Biochemist: The target is a bacterial DUF3237 domain-containing protein: MDTFELVEFVEPALGEGAYFGGTESQVLGVFETEGEAVADGRARWKAFQASGSTDVAWWIVRVPGEDLARWIADGSNATERVLDLTTNTLVEVH

The starting binder is an antibody Fv, numbered sequentially along each chain: VH: EVQLVESGGDLVKPGGSLKLSCAASRFFIEIYAMSWVRQTPDKRLEWVATISHNGKRIYYPDSVKGRFTISRDNAKNTLYLQMSSLRSEDTAMYYCARDSNAGFEYWGQGTSVTVSS VL: DVVMTQTPLSLPVSLGDQASISCRSSQSLVDYYGNNRLHWYLQKPGQSPKVLMYKASNRASGVSDRFSGSGSGTDFTLKISRVEAEDLGVYFCSQDNRAPLTFGAGTKLELK

Predicted complex (target, then binder):
């Protein structure tokens, strides 16, 4: 039985000369359903957008150990994207 | 299994241009920063460019700044390197890499660029 | 620029030997989170580099526990407890704490 993890990626605003191409990531929770993980991720995405943070952040939902994301939201974007199983691509949700 | 496949390497004359591609499979590049790293004939590794997951942060060393442009097409799951004003010292094997908090986690097989008269 | 100095450049060994490779940086590699942004790669003959160790002491997935990494700040060491034939190749250290990203010149681990 699959579980679903919500993962947060953050690139903090860093000063002079600092490189940040390797992102820090954190598993925020593990859920029994994709829908529960996405709901939590959506709440965090919206809270981040309301915060006025200058960091760069994004969230994904995936099955632990898999590299393909089922869902993604980026703190700088107005829309979220989901895995379309017919094309195996991420597509916008309106 | 994550795969990265570079293409577009060729023999070109000094001053020429070339566009490299890197096709990713089994993961979405829009999650990760992506990088180009080259290995020169003396086998040294030299970082060439990095582009953040959303394309808003881009880094180059001085040796290529103004001549090379990294770009990504997340919908096509493809990374690009546009090279112009090529010089003999740009001769190398060019690798695409997934960049993360674990360094360059995955590398492609490389595509060979030779800049010679 | 952060200069990465590897020693030795060539390391002849017999199978079963312990091996030790040094990497020194011209600046501290400690990042915002307190991590050492020092990584090790192995390039076997005819292959692309592959990540071996990250953030100084963490083994990449699938890497034997015969490999260990240590050090902090500017001084780092990679150790192989018992060299096997599959370990032969060129070892590179790298830093990604500051742009430009830089690599050591490599250490070739080869049979005597």
């Amino acid at each position: 039985m699959d579980t679903f993890e919500l993962v947060e990626f953050v690139e903090p605003a860093l000063g002079e000369g600092a490189y940040f191409g390797g992102t820090e990531s954190q598993v925020l929770g593990v859920f029994e359903t994709e829908g529960e993980a996405v709901a939590d991720g959506r709440a965090r995405w919206k809270a981040f957008q309301a915060s006025g943070s200058t960091d760069v952040a994004w969230w994904i939902v995936r099955v632990p150990g898999e590299d393909l994301a089922r869902w993604i939201a980026d703190g700088s974007n107005a829309t979220e994207r989901v895995l379309d199983l017919t094309t195996n691509t991420l597509v916008e949700v309106h | 299994e994550v795969q990265l496949v570079e293409s577009g390497g060729d023999l070109v004359k000094p001053g020429g241009s070339l566009k490299l591609s890197c096709a990713a499979s089994r993961f979405f590049i829009e999650i990760y920063a992506m990088s180009w790293v080259r290995q020169t004939p003396d086998k040294r590794l030299e970082w060439v460019a990095t582009i953040s997951h959303n394309g808003k942060r881009i880094y180059y060393p001085d040796s290529v700044k103004g001549r090379f442009t990294i770009s990504r097409d997340n919908a096509k799951n493809t990374l690009y390197l546009q090279m112009s004003s090529l010089r003999s010292e740009d001769t190398a094997m060019y690798y695409c890499a997934r960049d993360s908090n674990a360094g360059f986690e995955y590398w492609g097989q490389g595509t060979s660029v030779t800049v010679s008269s | 620029d952060v200069v990465m100095t590897q020693t030795p450049l060539s390391l002849p060994v017999s199978l079963g030997d312990q091996a030790s490779i040094s990497c020194r940086s011209s600046q501290s590699l400690v990042d915002y989170y307190g991590n050492n942004r020092l990584h090790w790669y192995l390039q076997k003959p005819g292959q692309s580099p592959k990540v071996l160790m990250y953030k100084a002491s963490n083994r990449a997935s699938g890497v034997s526990d015969r490999f260990s990494g240590s050090g902090s700040g500017t001084d780092f060491t990679l150790k192989i407890s018992r060299v096997e034939a599959e370990d032969l190749g060129v070892y590179f250290c790298s830093q990604d704490n500051r742009a430009p990203l830089t690599f050591g010149a490599g250490t070739k681990l080869e049979l005597k």

What does the site look like?

Structural biologist: The target offers a loop bearing Tyr19, hydrophobic surface around Ile60, Leu68, Ile72 and Leu90, and charged residues including Glu24, Asp67 and Arg81. All structures and binding effects here are computed, not measured.

Biochemist: Heavy-chain Phe27 only grazes target Asp67 and Leu68. If I introduce F27V, does predicted binding go down?

Structural biologist: No, it holds steady. Valine grazes the same residues, so the ring seems to add little. The starting design remains the running best.

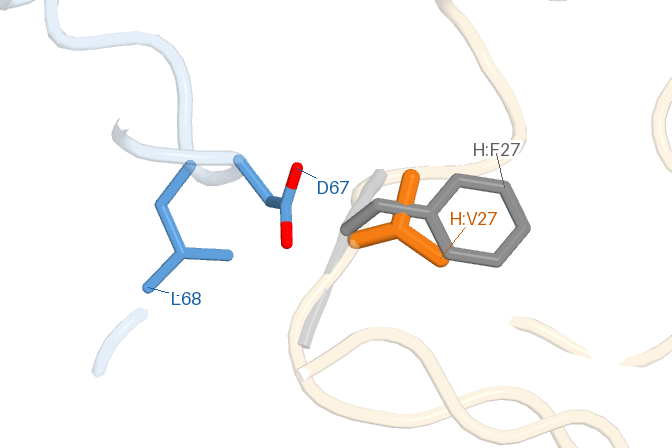
Heavy-chain F27V near target Asp67 and Leu68, with the old side chain gray, the new one orange and target residues blue. Here and below, any dashes link polar atoms that lie close in one sampled model; the text goes by what most predictions agree on, which may be fewer bonds.

Biochemist: Next comes heavy-chain F27I/E30I/N54R/D99E. Besides Phe27, this replaces Glu30, which touches target Ile72 and pairs with Arg81; Asn54, which brushes target Asp74 and Ser76; and Asp99, which hydrogen-bonds to target Tyr19. The predicted effect?

Structural biologist: Decline, and a large one. Ile27 meets target Asp67, and Arg54 bonds with target Asp74 and Ser76. But Ile30 keeps only a nonpolar contact with target Arg81, and Glu99 leaves Tyr19 for Gly21. Those losses may outweigh the gains, though no replacement is isolated.

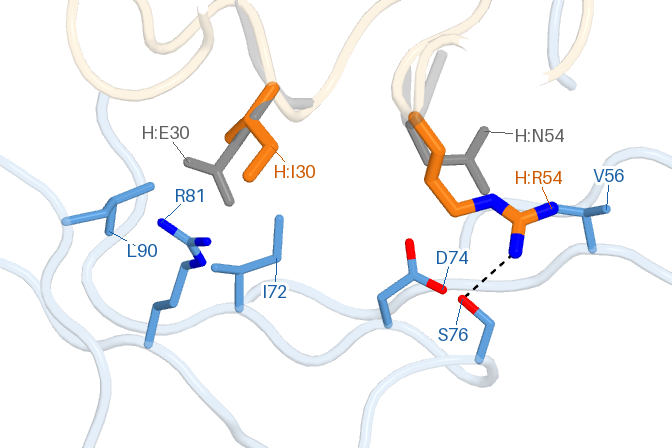
Heavy-chain E30I/N54R with target Ile72, Asp74, Ser76 and Arg81.

Biochemist: Heavy-chain Ser100 skims target Gly21 through Thr23. With Phe27 also replaced, is predicted binding lower or higher after F27Y/S100N?

Structural biologist: Neither; essentially the same. Both new side chains stay peripheral. Light-chain Arg37 loses its salt bridge to target Glu24, while light-chain Arg98 gains a backbone bond to target Glu16, possibly compensating.

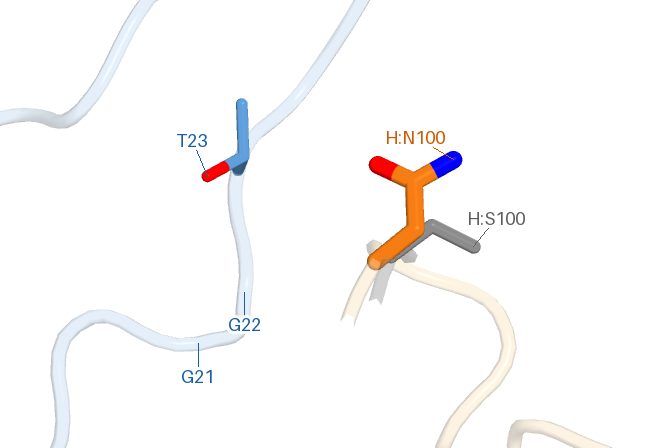
Heavy-chain S100N beside target Gly21, Gly22 and Thr23.

Biochemist: Heavy-chain Phe28 nestles among target Leu68, Ala69, Leu83, Asn88, Thr89 and Leu90, and light-chain Leu101 rests against target Tyr19. Suppose heavy-chain F28Y and light-chain L101Y were introduced. What happens?

Structural biologist: Binding would probably weaken. Tyr28 bonds to the target's Asn88 backbone but covers less of the patch. Tyr101 reaches target Phe20 and Gly21, while heavy-chain Thr50 and Asp99 lose their bonds to Tyr19. Either disturbance could be responsible.

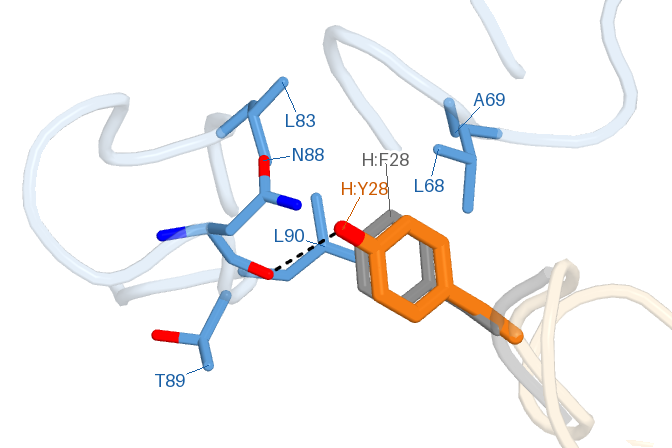
Heavy-chain F28Y among target Leu68, Leu83, Asn88 and Leu90.

Biochemist: Back to heavy-chain Phe27, at the edge of target Asp67 and Leu68. I wonder whether F27N makes a weaker binder.

Structural biologist: Yes, a weaker one is predicted. Asn27 contacts target Leu68 and bonds to the Asn88 backbone, but neighboring Phe28 loses target Leu68, Leu83 and Leu90. The new bond apparently comes at the cost of hydrophobic burial.

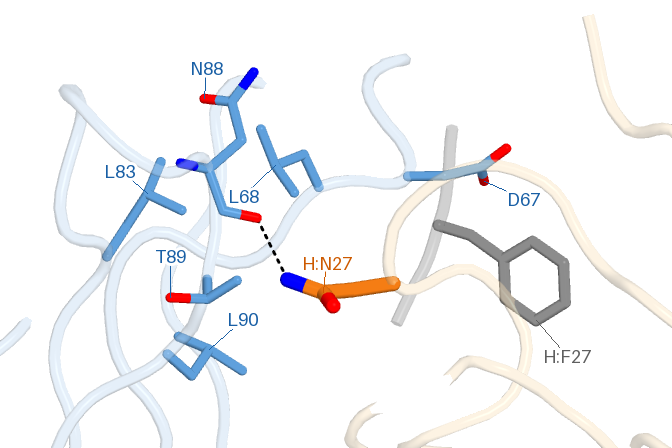
Heavy-chain F27N with target Leu68, Leu83, Asn88 and Leu90.

Biochemist: Heavy-chain Arg98 pairs with target Asp67. Heavy-chain Asp99 and light-chain Asp96 and Asn97 all engage target Tyr19. With heavy-chain R98H/D99P and light-chain D96S/N97G, does predicted binding go down?

Structural biologist: Yes, it drops sharply. His98 has no stable contact, Pro99 lies against target Gly21 and Gly22, and Ser96 and Gly97 hardly reach Tyr19. Losing the salt bridge and much of the tyrosine's support together is the likely cause.

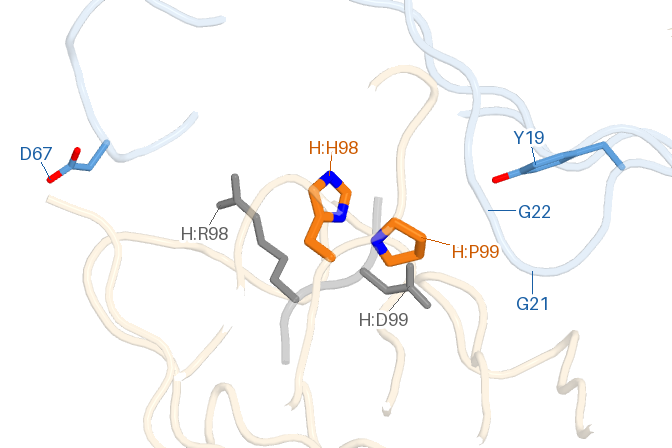
Heavy-chain R98H/D99P with target Tyr19, Gly21, Gly22 and Asp67.

Biochemist: Take heavy-chain F27Y alone, where phenylalanine brushes target Asp67 and Leu68. A verdict on the predicted effect?

Structural biologist: None. Tyrosine sits just as loosely, its hydroxyl apparently finding no partner.

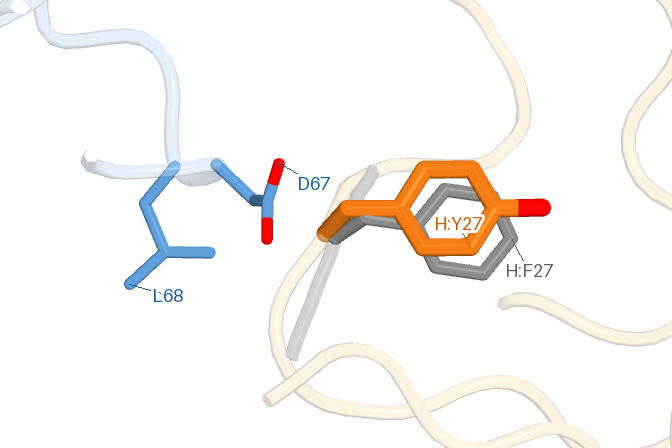
Heavy-chain F27Y near target Asp67 and Leu68.

Biochemist: Light-chain Tyr32 and Tyr33 both lean on target Pro12, and Tyr33 also on Glu24. Is predicted binding lower or higher after Y32N/Y33W?

Structural biologist: About the same. Asn32 loses contact, while Trp33 keeps both partners. One aromatic ring may suffice here.

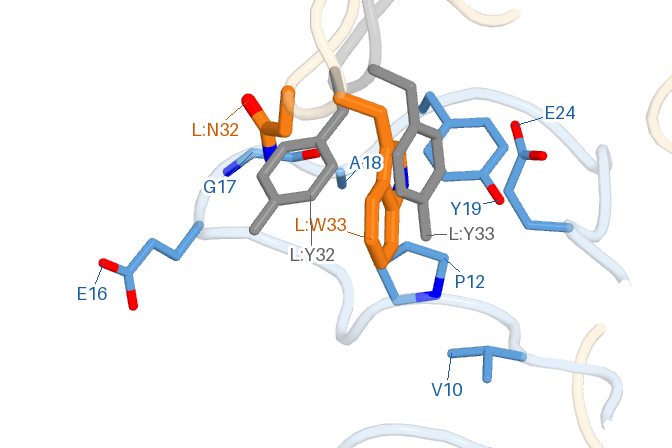
Light-chain Y32N/Y33W with target Pro12 and Glu24.

Biochemist: Suppose heavy-chain S35V/Y106P joined light-chain Y33W/L101Q. Ser35 and Tyr106 have no steady target contact, Tyr33 meets target Pro12 and Glu24, and Leu101 meets target Tyr19. What happens to binding?

Structural biologist: Probably little change. Trp33 adds target Val10 and a backbone bond to Gly22. Gln101 hydrogen-bonds to target Tyr19, Val35 grazes it, and Pro106 stays clear. Heavy-chain Tyr59 and light-chain Ala99 let go of Tyr19, so gains and losses may cancel.

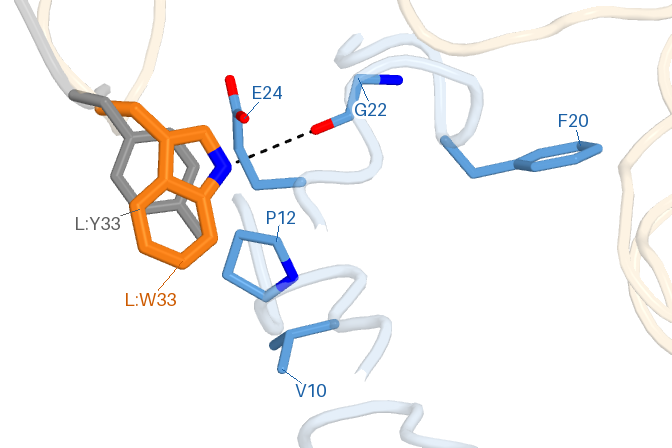
Light-chain Y33W with target Val10, Pro12, Gly22 and Edge residue Glu24.

Biochemist: Does heavy-chain F27D, replacing that ring on the fringe of target Asp67 and Leu68, make a weaker binder?

Structural biologist: Yes, weaker in the prediction. Asp27 lies against target Asp67, and the like charges presumably repel. This position accepts valine or tyrosine, but neither small polar residue tried.

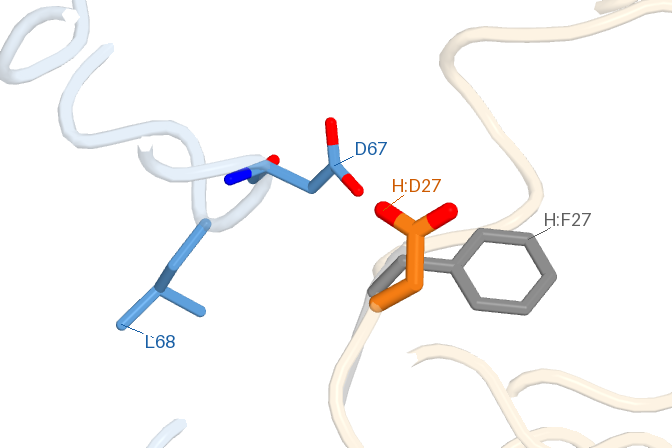
Heavy-chain F27D beside target Asp67 and Leu68.

Biochemist: Heavy-chain Arg98 forms the salt bridge to target Asp67. If I introduce R98A, does predicted binding go down?

Structural biologist: Yes, it drops. Alanine makes no contact, and some packing on target Phe9 and Tyr19 disappears too. This lone replacement suggests that the arginine helps seat the binder.

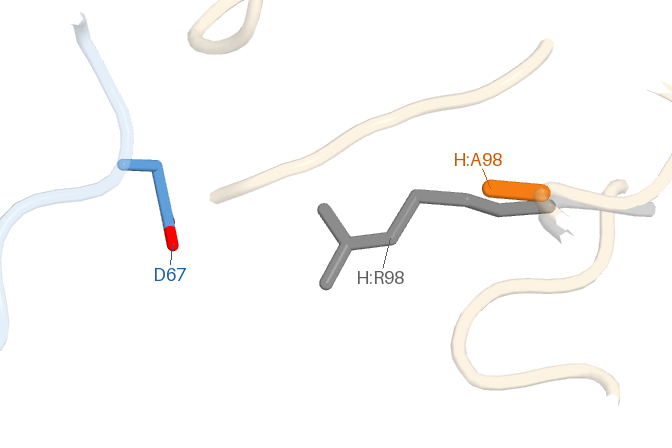
Heavy-chain R98A with target Asp67.

Biochemist: Heavy-chain Asn101 sits against target Thr23 and Glu24, and light-chain Asp96 against target Tyr19. What is predicted for heavy-chain N101D with light-chain D96S?

Structural biologist: Improvement. Both positions keep their partners, and Asp101 even brings a like charge near target Glu24, so the contacts don't explain the gain. The pair is carried forward as the running best.

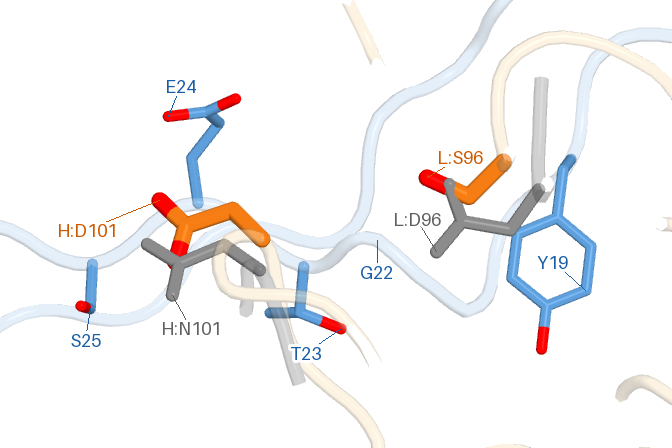
Heavy-chain N101D and light-chain D96S with target Tyr19, Thr23 and Glu24.

Biochemist: Heavy-chain Ile31 touches target Phe9 and Ile60, with a backbone hydrogen bond to Trp58. Is predicted binding lower or higher after I31V?

Structural biologist: Higher, so we keep it. Valine preserves those contacts. Heavy-chain Tyr32, Arg98 and Asp101 pick up polar contacts with target Arg62, Asp67 and Ser25, respectively, while the light chain loosens around target Gly17 and Tyr19. The smaller side chain may let the heavy chain settle closer.

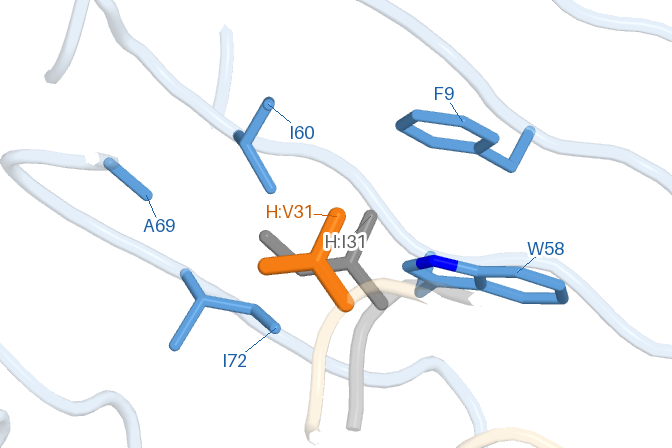
Heavy-chain I31V with target Phe9, Trp58 and Ile60.

Biochemist: Heavy-chain Glu30 now touches target Leu90 and pairs with Arg81. Light-chain Arg37 bonds to the target backbone from Gly21 to Thr23 and pairs with Glu24. Suppose we introduce heavy-chain E30D and light-chain R37Y?

Structural biologist: Binding would probably weaken. Asp30 keeps its salt bridge but misses Leu90. Tyr37 offers a hydrogen bond to Glu24 in place of arginine's charge and backbone network. Either loss could matter.

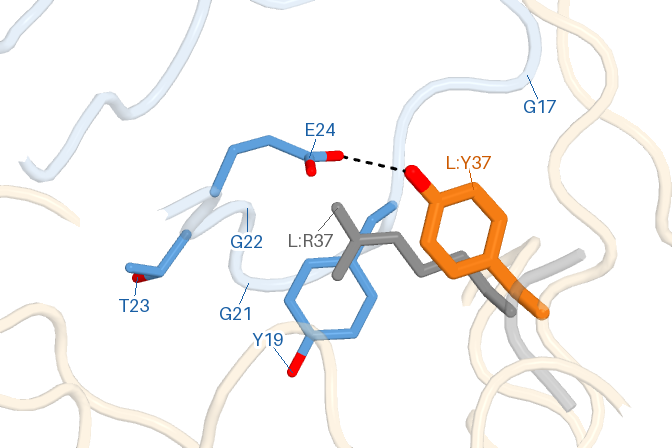
Light-chain R37Y with target Gly21, Gly22, Thr23 and Glu24.

Biochemist: Heavy-chain Phe28 still occupies the patch around target Leu68 and Leu90, and heavy-chain Lys56 grazes target Ser76. Might F28H/K56H make a weaker binder?

Structural biologist: Not weaker, just equivalent in the prediction. His28 covers less surface but bonds to the backbone of target Ala69 and Asn88, perhaps making up the difference. His56 makes no steady contact. The running best stands.

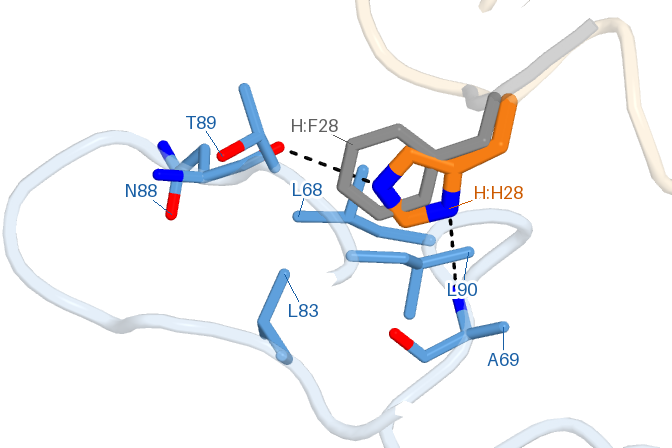
Heavy-chain F28H with target Leu68, Ala69, Asn88 and Leu90.

Biochemist: If I introduce heavy-chain E30M, where glutamate touches target Leu90 and forms a salt bridge with Arg81, does predicted binding go down?

Structural biologist: No, it goes up, giving a new running best. Methionine gives up the salt bridge but lies against target Ile72, Arg81 and Leu90, and heavy-chain Asn54 gains a bond to target Ser76. Nonpolar reach seems to matter more than charge; the shorter isoleucine and aspartate, tried in combinations, contact only Arg81.

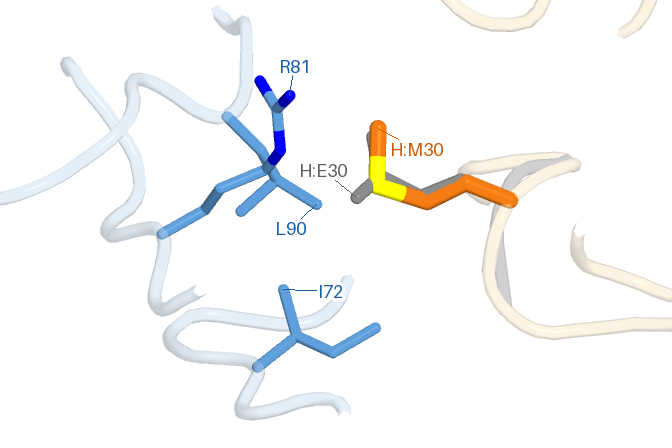
Heavy-chain E30M with target Ile72, Arg81 and Leu90.

Biochemist: This step combines heavy-chain T50V/K56N/F104L with light-chain D31I. Thr50 hydrogen-bonds to target Tyr19 and touches Phe20, Lys56 grazes target Ser76, Phe104 has no target contact, and Asp31 sits near target Glu24. A verdict on the predicted effect?

Structural biologist: Improvement, and all are kept. Val50 stays against both target rings, while heavy-chain Ser35 and Trp47 take over hydrogen bonding to Tyr19. Asn56, Leu104 and Ile31 make no steady contact. The rearranged tyrosine pocket or relief of repulsion from Glu24 could explain the gain, but the replacements aren't separated.

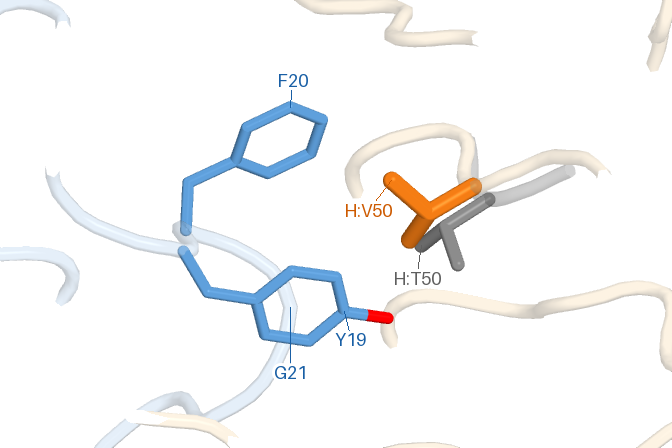
Heavy-chain T50V with target Tyr19, Phe20 and Gly21.

Biochemist: Which design is best overall?

Structural biologist: That last one, with heavy-chain E30M/I31V/T50V/K56N/N101D/F104L and light-chain D31I/D96S. It has a confidently modelled interface and is predicted to bind far better than the start: VH: EVQLVESGGDLVKPGGSLKLSCAASRFFIMVYAMSWVRQTPDKRLEWVAVISHNGNRIYYPDSVKGRFTISRDNAKNTLYLQMSSLRSEDTAMYYCARDSDAGLEYWGQGTSVTVSS VL: DVVMTQTPLSLPVSLGDQASISCRSSQSLVIYYGNNRLHWYLQKPGQSPKVLMYKASNRASGVSDRFSGSGSGTDFTLKISRVEAEDLGVYFCSQSNRAPLTFGAGTKLELK

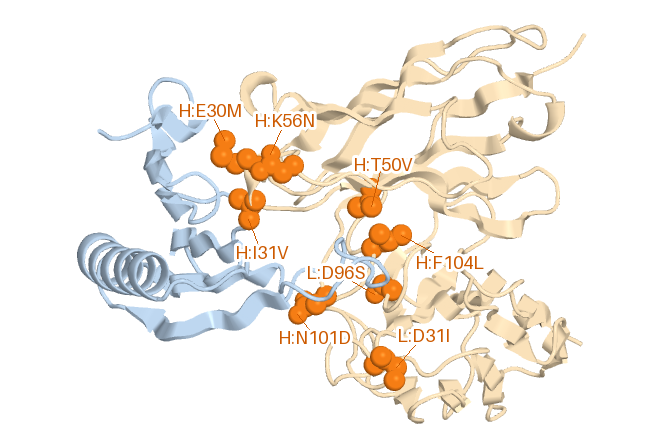
The final complex, with the target pale blue, the binder pale orange and side chains differing from the start as orange spheres.

Biochemist: So what does this target want from a binder?

Structural biologist: The predictions favor a hydrophobic heavy-chain loop: a ring at 28, phenylalanine or possibly histidine, by target Leu68 and Leu90; methionine at 30 reaching target Ile72; and compact valine at 31 against target Phe9 and Ile60. They favor enclosing target Tyr19 with nonpolar side chains, such as heavy-chain Val50 and light-chain Leu101, and hydrogen-bond partners, such as heavy-chain Ser35, Trp47 and Asp99. Heavy-chain Arg98 suits target Asp67 and, less certainly, light-chain Arg37 suits target Glu24.

They disfavor aspartate or asparagine at heavy-chain 27, removing heavy-chain Arg98, and combinations that strip hydrogen bonds from target Tyr19 without replacing them.